Mutating a minibinder against a Nocardia DUF1918 protein

The binder covered a surface of loops, strands and a little helix on a DUF1918 domain-containing protein from Nocardia, where acidic side chains lie among nonpolar ones. All structures and outcomes here reflect how a prediction model saw the interface, and none was measured in a laboratory.

Target sequence, possibly one domain of the protein: MPSRRSAKNSLSDSDIRQLAAAVDAGRSPTVWFTADAVGIEEGRSGKVVAVADPGEPDFLHVRPAGSGDTLAFSPTELTLTRPRRNPPRASR

Starting binder, 90 residues: SGREARELAEESGRDLRRLAAAGASDEEMKRVHREYLERFLAIFRESGLPEKQIEKFRKKMLDLVARIPRLRPFAHMLAVRMYKMNFANQ

A model of the two together, with the target as the first chain:
Amino acid sequence: MPSRRSAKNSLSDSDIRQLAAAVDAGRSPTVWFTADAVGIEEGRSGKVVAVADPGEPDFLHVRPAGSGDTLAFSPTELTLTRPRRNPPRASR
Amino acid sequence: SGREARELAEESGRDLRRLAAAGASDEEMKRVHREYLERFLAIFRESGLPEKQIEKFRKKMLDLVARIPRLRPFAHMLAVRMYKMNFANQ
Repeated sequence: MPSRRSAKNSLSDSDIRQLAAAVDAGRSPTVWFTADAVGIEEGRSGKVVAVADPGEPDFLHVRPAGSGDTLAFSPTELTLTRPRRNPPRASR
Repeated sequence: SGREARELAEESGRDLRRLAAAGASDEEMKRVHREYLERFLAIFRESGLPEKQIEKFRKKMLDLVARIPRLRPFAHMLAVRMYKMNFANQ
């Protein structure tokens, strides 16, 4: 049986390079906030405006949907995978 | 309030930069960060932010404090994010 991956939603180094290239080309690629995002709800979208120095922890500059502000986020707070909108039904 | 959170974020950024420029020890910088953290948490709780968001903020701030020499400026920016996302329309 293949081993279970614990978490795969955050941005990889390859994803970050892809985002930086898109921004350099004049685009604002869409990302989504993960459950690890601080101060913003999981599943909200945003546009990547800039990719700053990767030596800083929050180097991805994103404008969240419905916001006029560009804010800094870490790779673990973002994903390229659009999240499902169905809340889990775990009633018992 | 959001004004209180914004003013505290500005105050903490100035204070921590001043202490770093003055050569404050890592231990002093950590103590000052933790004092500011408690003040942020009080403002966020009094403002009615969801407890899950406050706990995520606390955990990320403590992680930044643990890496103080490299990450000092970013504690301020997390507080800016919190007030902009949760208070800026008020």

Each variant was built from and compared with the parent sequence, the best design at that point. Mutations always refer to the binder.

1. Q53H+R81T. Q53, in helix 3, only grazed target G39. R81, in helix 4, hydrogen-bonded to the backbone of target V38 and A72, formed salt bridges with D58 and E77, and lay against L71 and F73. With Q53H+R81T in place, predicted binding fell. The variant had no reliable pose and was dropped. Threonine lacks arginine's reach and charge, making R81T the likelier cause, though neither mutation was tested alone.

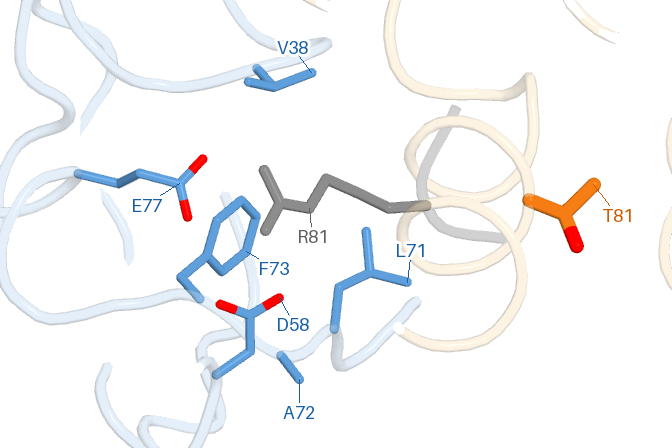
R81T, with the variant laid onto the earlier pose, near target V38, D58, A72 and E77; in close-ups the old side chain is gray, the new one orange and target residues blue. Here and below, any dashes link polar atoms that lie close in one sampled model; a bond that most other predictions lack is treated as absent in the text.

2. L71I. Binder L71, in helix 4, had no steady contact with the target. Put simply, L71I was predicted to leave the binder sticking about as tightly as before. Isoleucine made no lasting contact either, and the similar nonpolar side chain probably changed little. The leucine stayed.

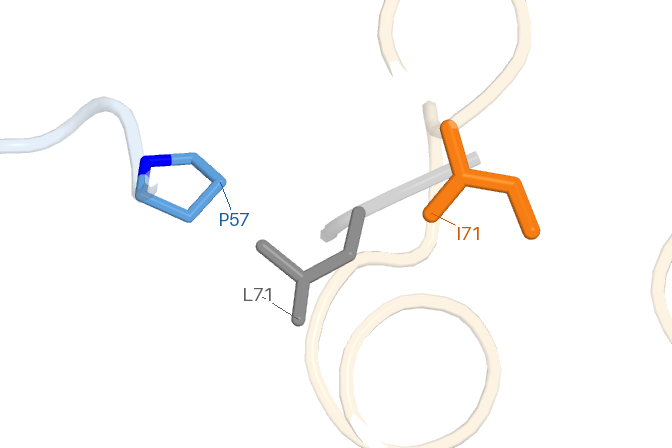
Binder mutation L71I beside target P57.

3. A9L+L16F. Both residues sat in helix 1, with no regular target contact. Computed scoring placed A9L+L16F above the parent sequence, and both mutations were carried forward. Neither new side chain engaged the target, so the contacts did not explain the gain. Larger nonpolar groups may have firmed up the binder's own fold, but their separate effects were unknown.

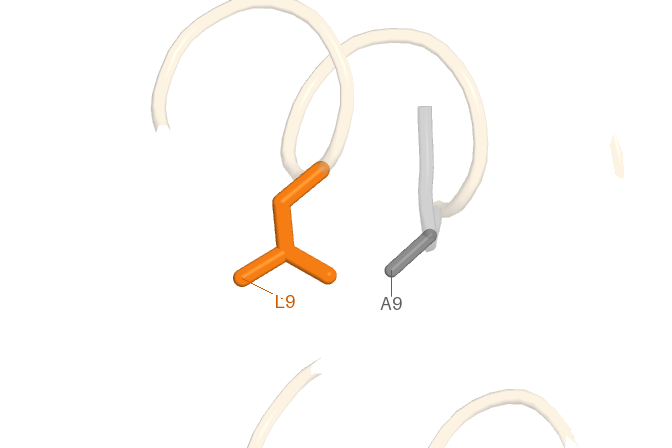
A9L, with no target residue close enough to draw.

4. F57N+K84Y. F57, in helix 3, rested on target V38, while K84, in helix 4, lay against target D69 and formed a salt bridge with it. The predicted affinity of this variant came out far behind the parent sequence. No convincing pose emerged, and the pair was discarded. Losing both nonpolar cover for V38 and a charge partner for D69 could account for that.

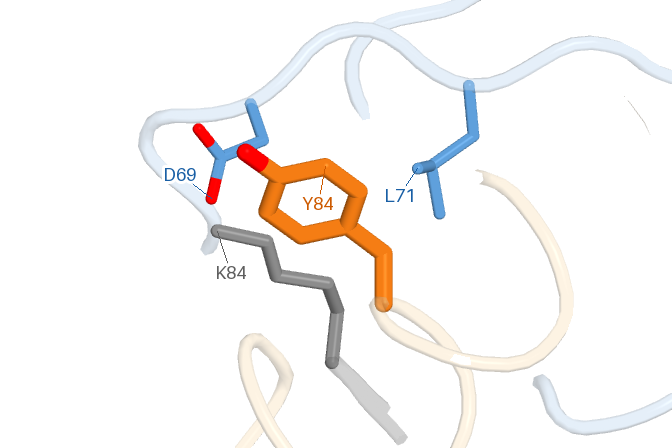
K84Y with target D69 and L71.

5. K60N+R70E. K60, in helix 3, touched target V38 and paired with the acidic D58. R70, in helix 4, just brushed target G55. With these mutations in place, modelled binding fell steeply. The model could not place the variant with confidence, and it was set aside. Removing two positive charges and adding a negative one probably suited this acidic surface poorly, though the blame could not be divided.

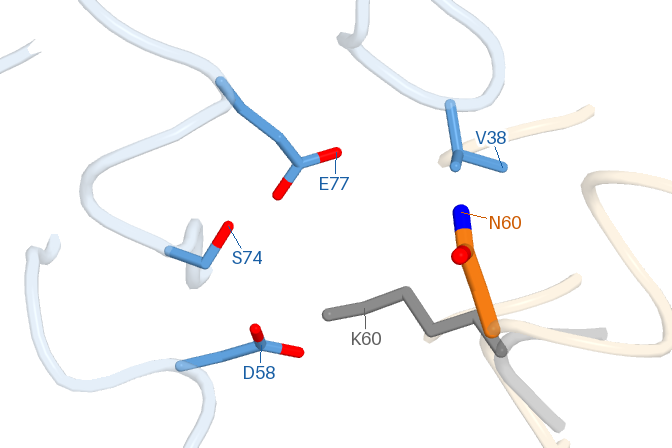
K60N, with the variant laid onto the earlier pose, near target V38, D58, S74 and E77.

6. K60H. This mutation changed only the lysine that met target V38 and D58. K60H was predicted to make the binder stick less tightly, so the lysine was retained. H60 kept just a faint contact with D58. Histidine, like asparagine, is shorter than lysine and largely uncharged at neutral pH, suggesting that this position needed a long, positive side chain.

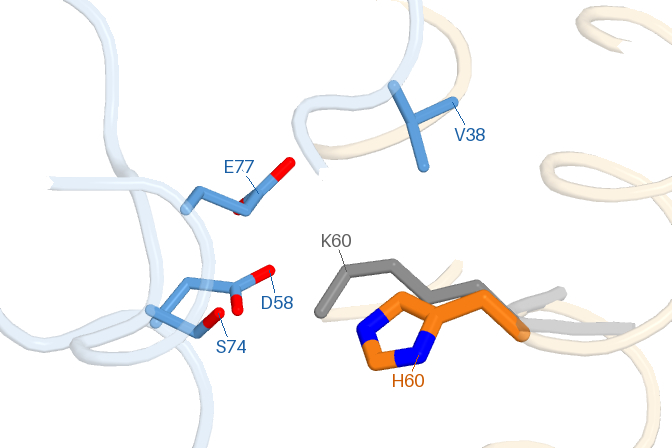
K60H among target V38, D58, S74 and E77.

7. R70Y. The arginine in helix 4 had only a glancing contact with target G55. Computed scoring put R70Y about level with the parent sequence, which was kept. Tyrosine found no steady partner. The positive charge here seemed dispensable, which pointed toward K60N in variant 5, although the acidic R70E might have done harm of its own.

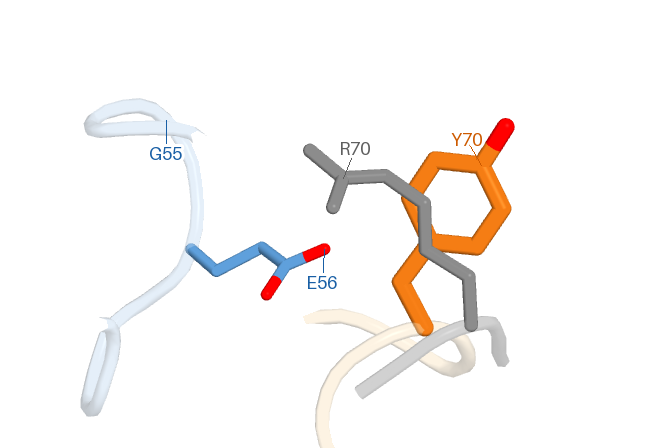
R70Y near target G55 and E56.

8. I68G. I68 lay in the loop between helices 3 and 4, without stable target contact. The predicted affinity of the I68G variant came out ahead, and it became the parent sequence. G68 made no steady contact either, leaving the gain unexplained at the interface. Glycine allows backbone angles that isoleucine cannot adopt, and may have eased the turn between the helices.

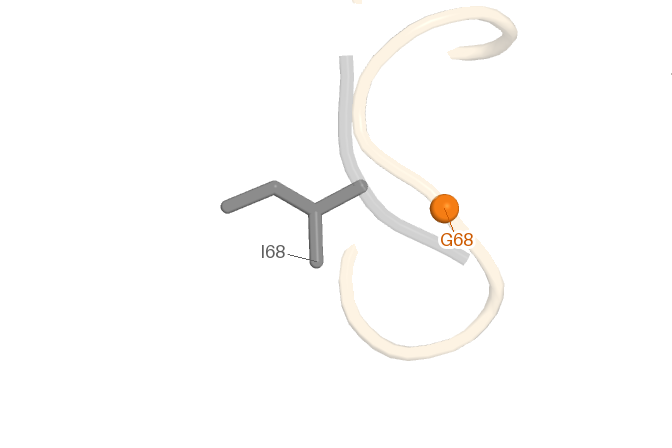
I68G, with the old binder laid onto the new pose and no target residue close enough to draw.

9. R70N+R81I. R70 now had no persistent target contact. R81 still bonded to the backbone of target V38 and A72, bridged D58 and E77, and leaned on F73. With R70N+R81I in place, predicted binding dropped sharply. No trustworthy pose remained, and neither mutation was kept. Isoleucine can supply neither salt bridges nor side-chain hydrogen bonds. Since position 70 had tolerated tyrosine, R81I was the stronger suspect, though it was not isolated.

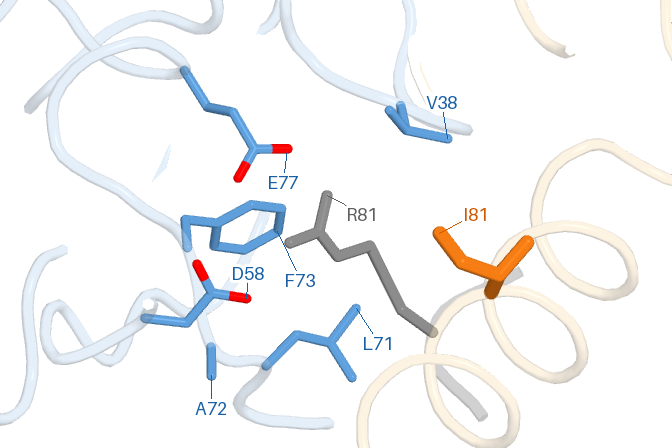
R81I amid target V38, D58, L71, A72, F73 and E77.

10. R70H. In the parent sequence, R70 held no target residue steadily. R70H was expected to leave the binder sticking much as before, and was not adopted. Histidine also made no regular contact, consistent with a position on the fringe of the interface.

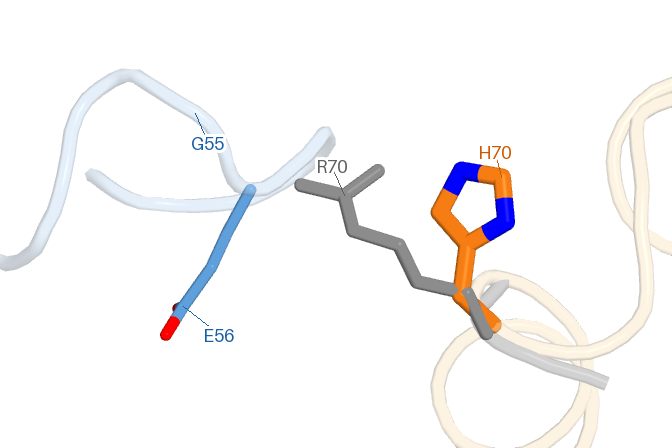
R70H near target G55 and E56.

11. F40R. F40 belonged to helix 2 and had no consistent target contact. Computed scoring placed F40R roughly level with the parent sequence, so phenylalanine stayed. R40 gained no partner, suggesting that added positive charge did little when it did not reach the target's acids.

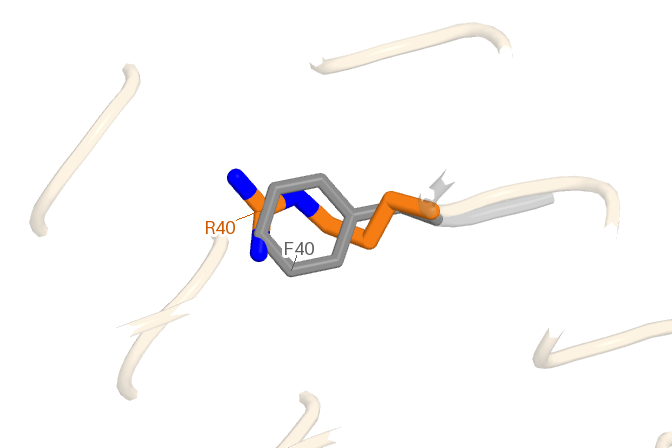
F40R, with no target residue close enough to draw.

12. R72F. R72, in helix 4, made no sustained contact with the target. The modelled affinity of the R72F variant came out ahead of the parent sequence, and the mutation was carried forward. F72 did not engage the target itself, but binder K84 gained a contact with target L71. The ring may have helped indirectly by adjusting how helix 4 sat.

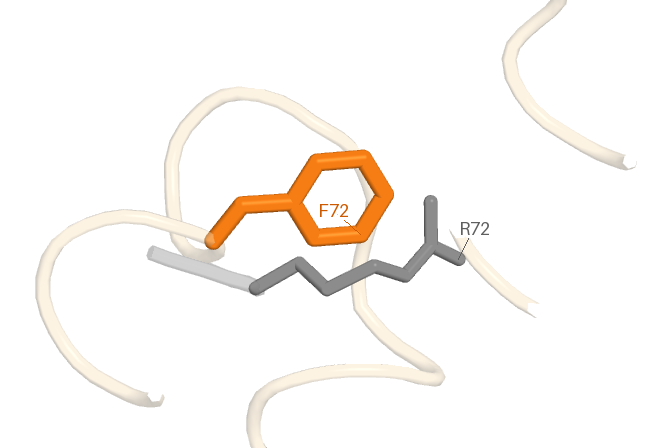
R72F, with no target residue close enough to draw.

13. K84Y. K84 now lay against target D69 and L71 and held its salt bridge to D69. With K84Y in place, predicted binding fell, so the lysine remained. Tyrosine still touched both residues, and binder K60 gained contact with target V38, but the salt bridge was gone. Charge therefore seemed to matter beyond packing. The loss was smaller than in variant 4, hinting that F57N had contributed there, although the parent sequences differed.

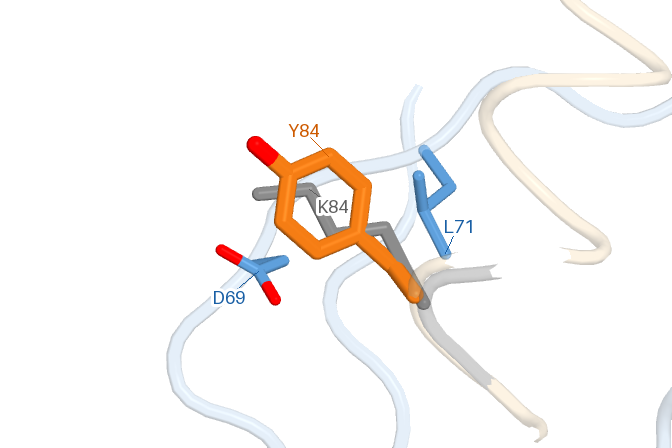
K84Y beside target D69 and L71.

14. N86Q. N86, in helix 4, hydrogen-bonded to the backbone of target G39. N86Q was predicted to leave the binder holding about as tightly, and was not taken up. Glutamine preserved the bond, presumably because it carries the same amide. Elsewhere, binder K60 gained contact with target V38, while binder Q53 lost a hydrogen bond to G39 and binder K84 lost touch with target L71.

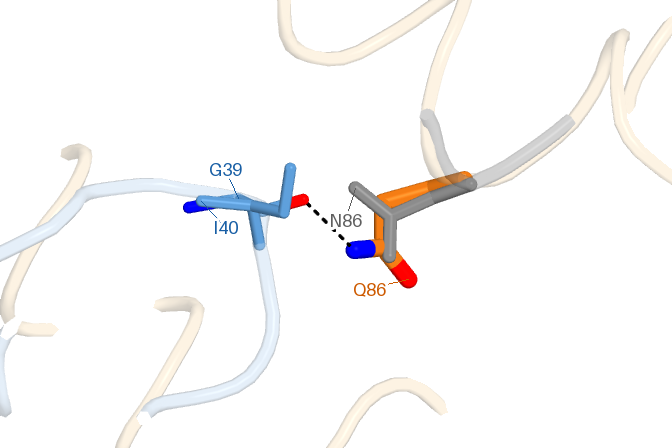
N86Q next to target G39 and I40.

15. F74M. F74, in helix 4, covered target E56 and P57. Computed scoring put F74M about even with the parent sequence, which again stood. Methionine kept both contacts and also reached D58; binder K60 gained target V38, and binder K84 lost target L71. A flexible nonpolar chain apparently served as well as a ring here.

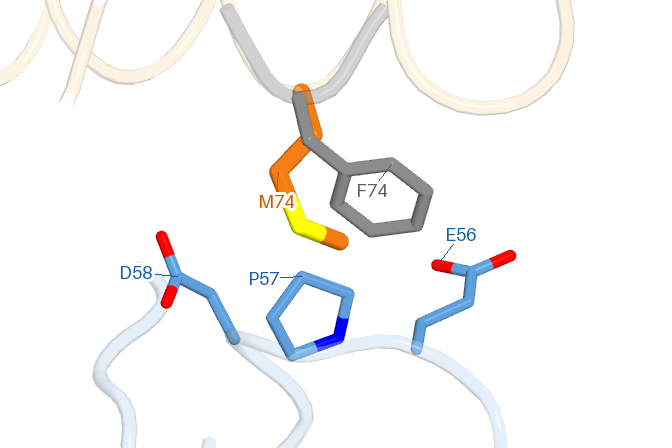
F74M against target E56, P57 and D58.

16. R17E+R67Q. Neither R17, in helix 1, nor R67, in helix 3, contacted the target steadily. The predicted affinity of this variant came out about even, and it was not retained. The new residues found no partners either, though binder K60 again met target V38. Positive charge outside the contact surface appeared to matter little.

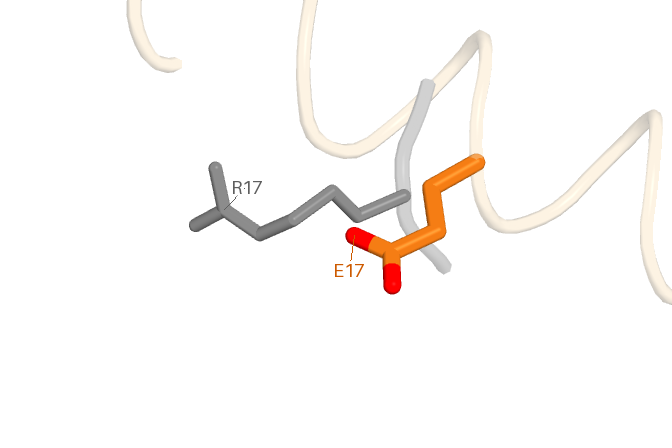
R17E, with no target residue close enough to draw.

The best design was variant 12, carrying A9L+L16F+I68G+R72F. It had a confidently modelled interface and was predicted to bind far better than the start, although none of its four mutated residues touched the target steadily.

Final binder: SGREARELLEESGRDFRRLAAAGASDEEMKRVHREYLERFLAIFRESGLPEKQIEKFRKKMLDLVARGPRLFPFAHMLAVRMYKMNFANQ

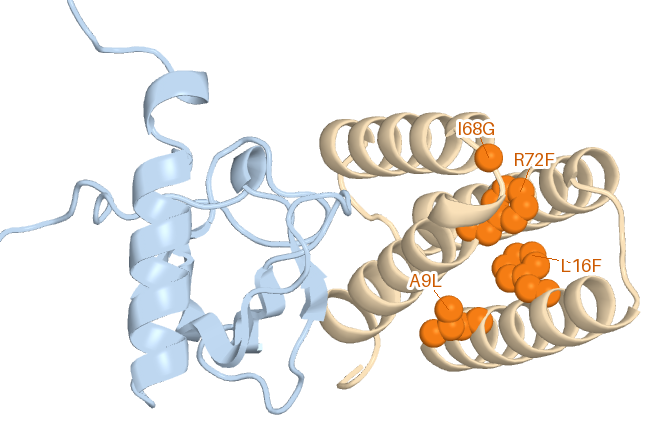
The final complex, with the target pale blue, the binder pale orange and side chains that differ from the start as orange spheres.

The predictions favored long, positive side chains on helices 3 and 4 facing the target's acids: binder K60 and R81 against D58 and E77, and binder K84 against D69. Nonpolar residues accompanied them, with binder F57, L78 and M82 on target V38, binder M85 on target I40, P64 and L71, and binder L64, L71 and F74 on target P57. Most of those were not tested singly, though position 74 accepted methionine. Hydrogen bonds to the target's backbone completed the interface, from binder K56 to A35, Q53 to A37 and G39, R81 to V38 and A72, and N86 to G39, where glutamine also served.

The models argued against removing the charge at binder positions 60 and 84 and, on evidence from paired mutations only, against shortening R81 or making F57 polar. They favored keeping that contact face intact and seeking gains in the supporting structure around it.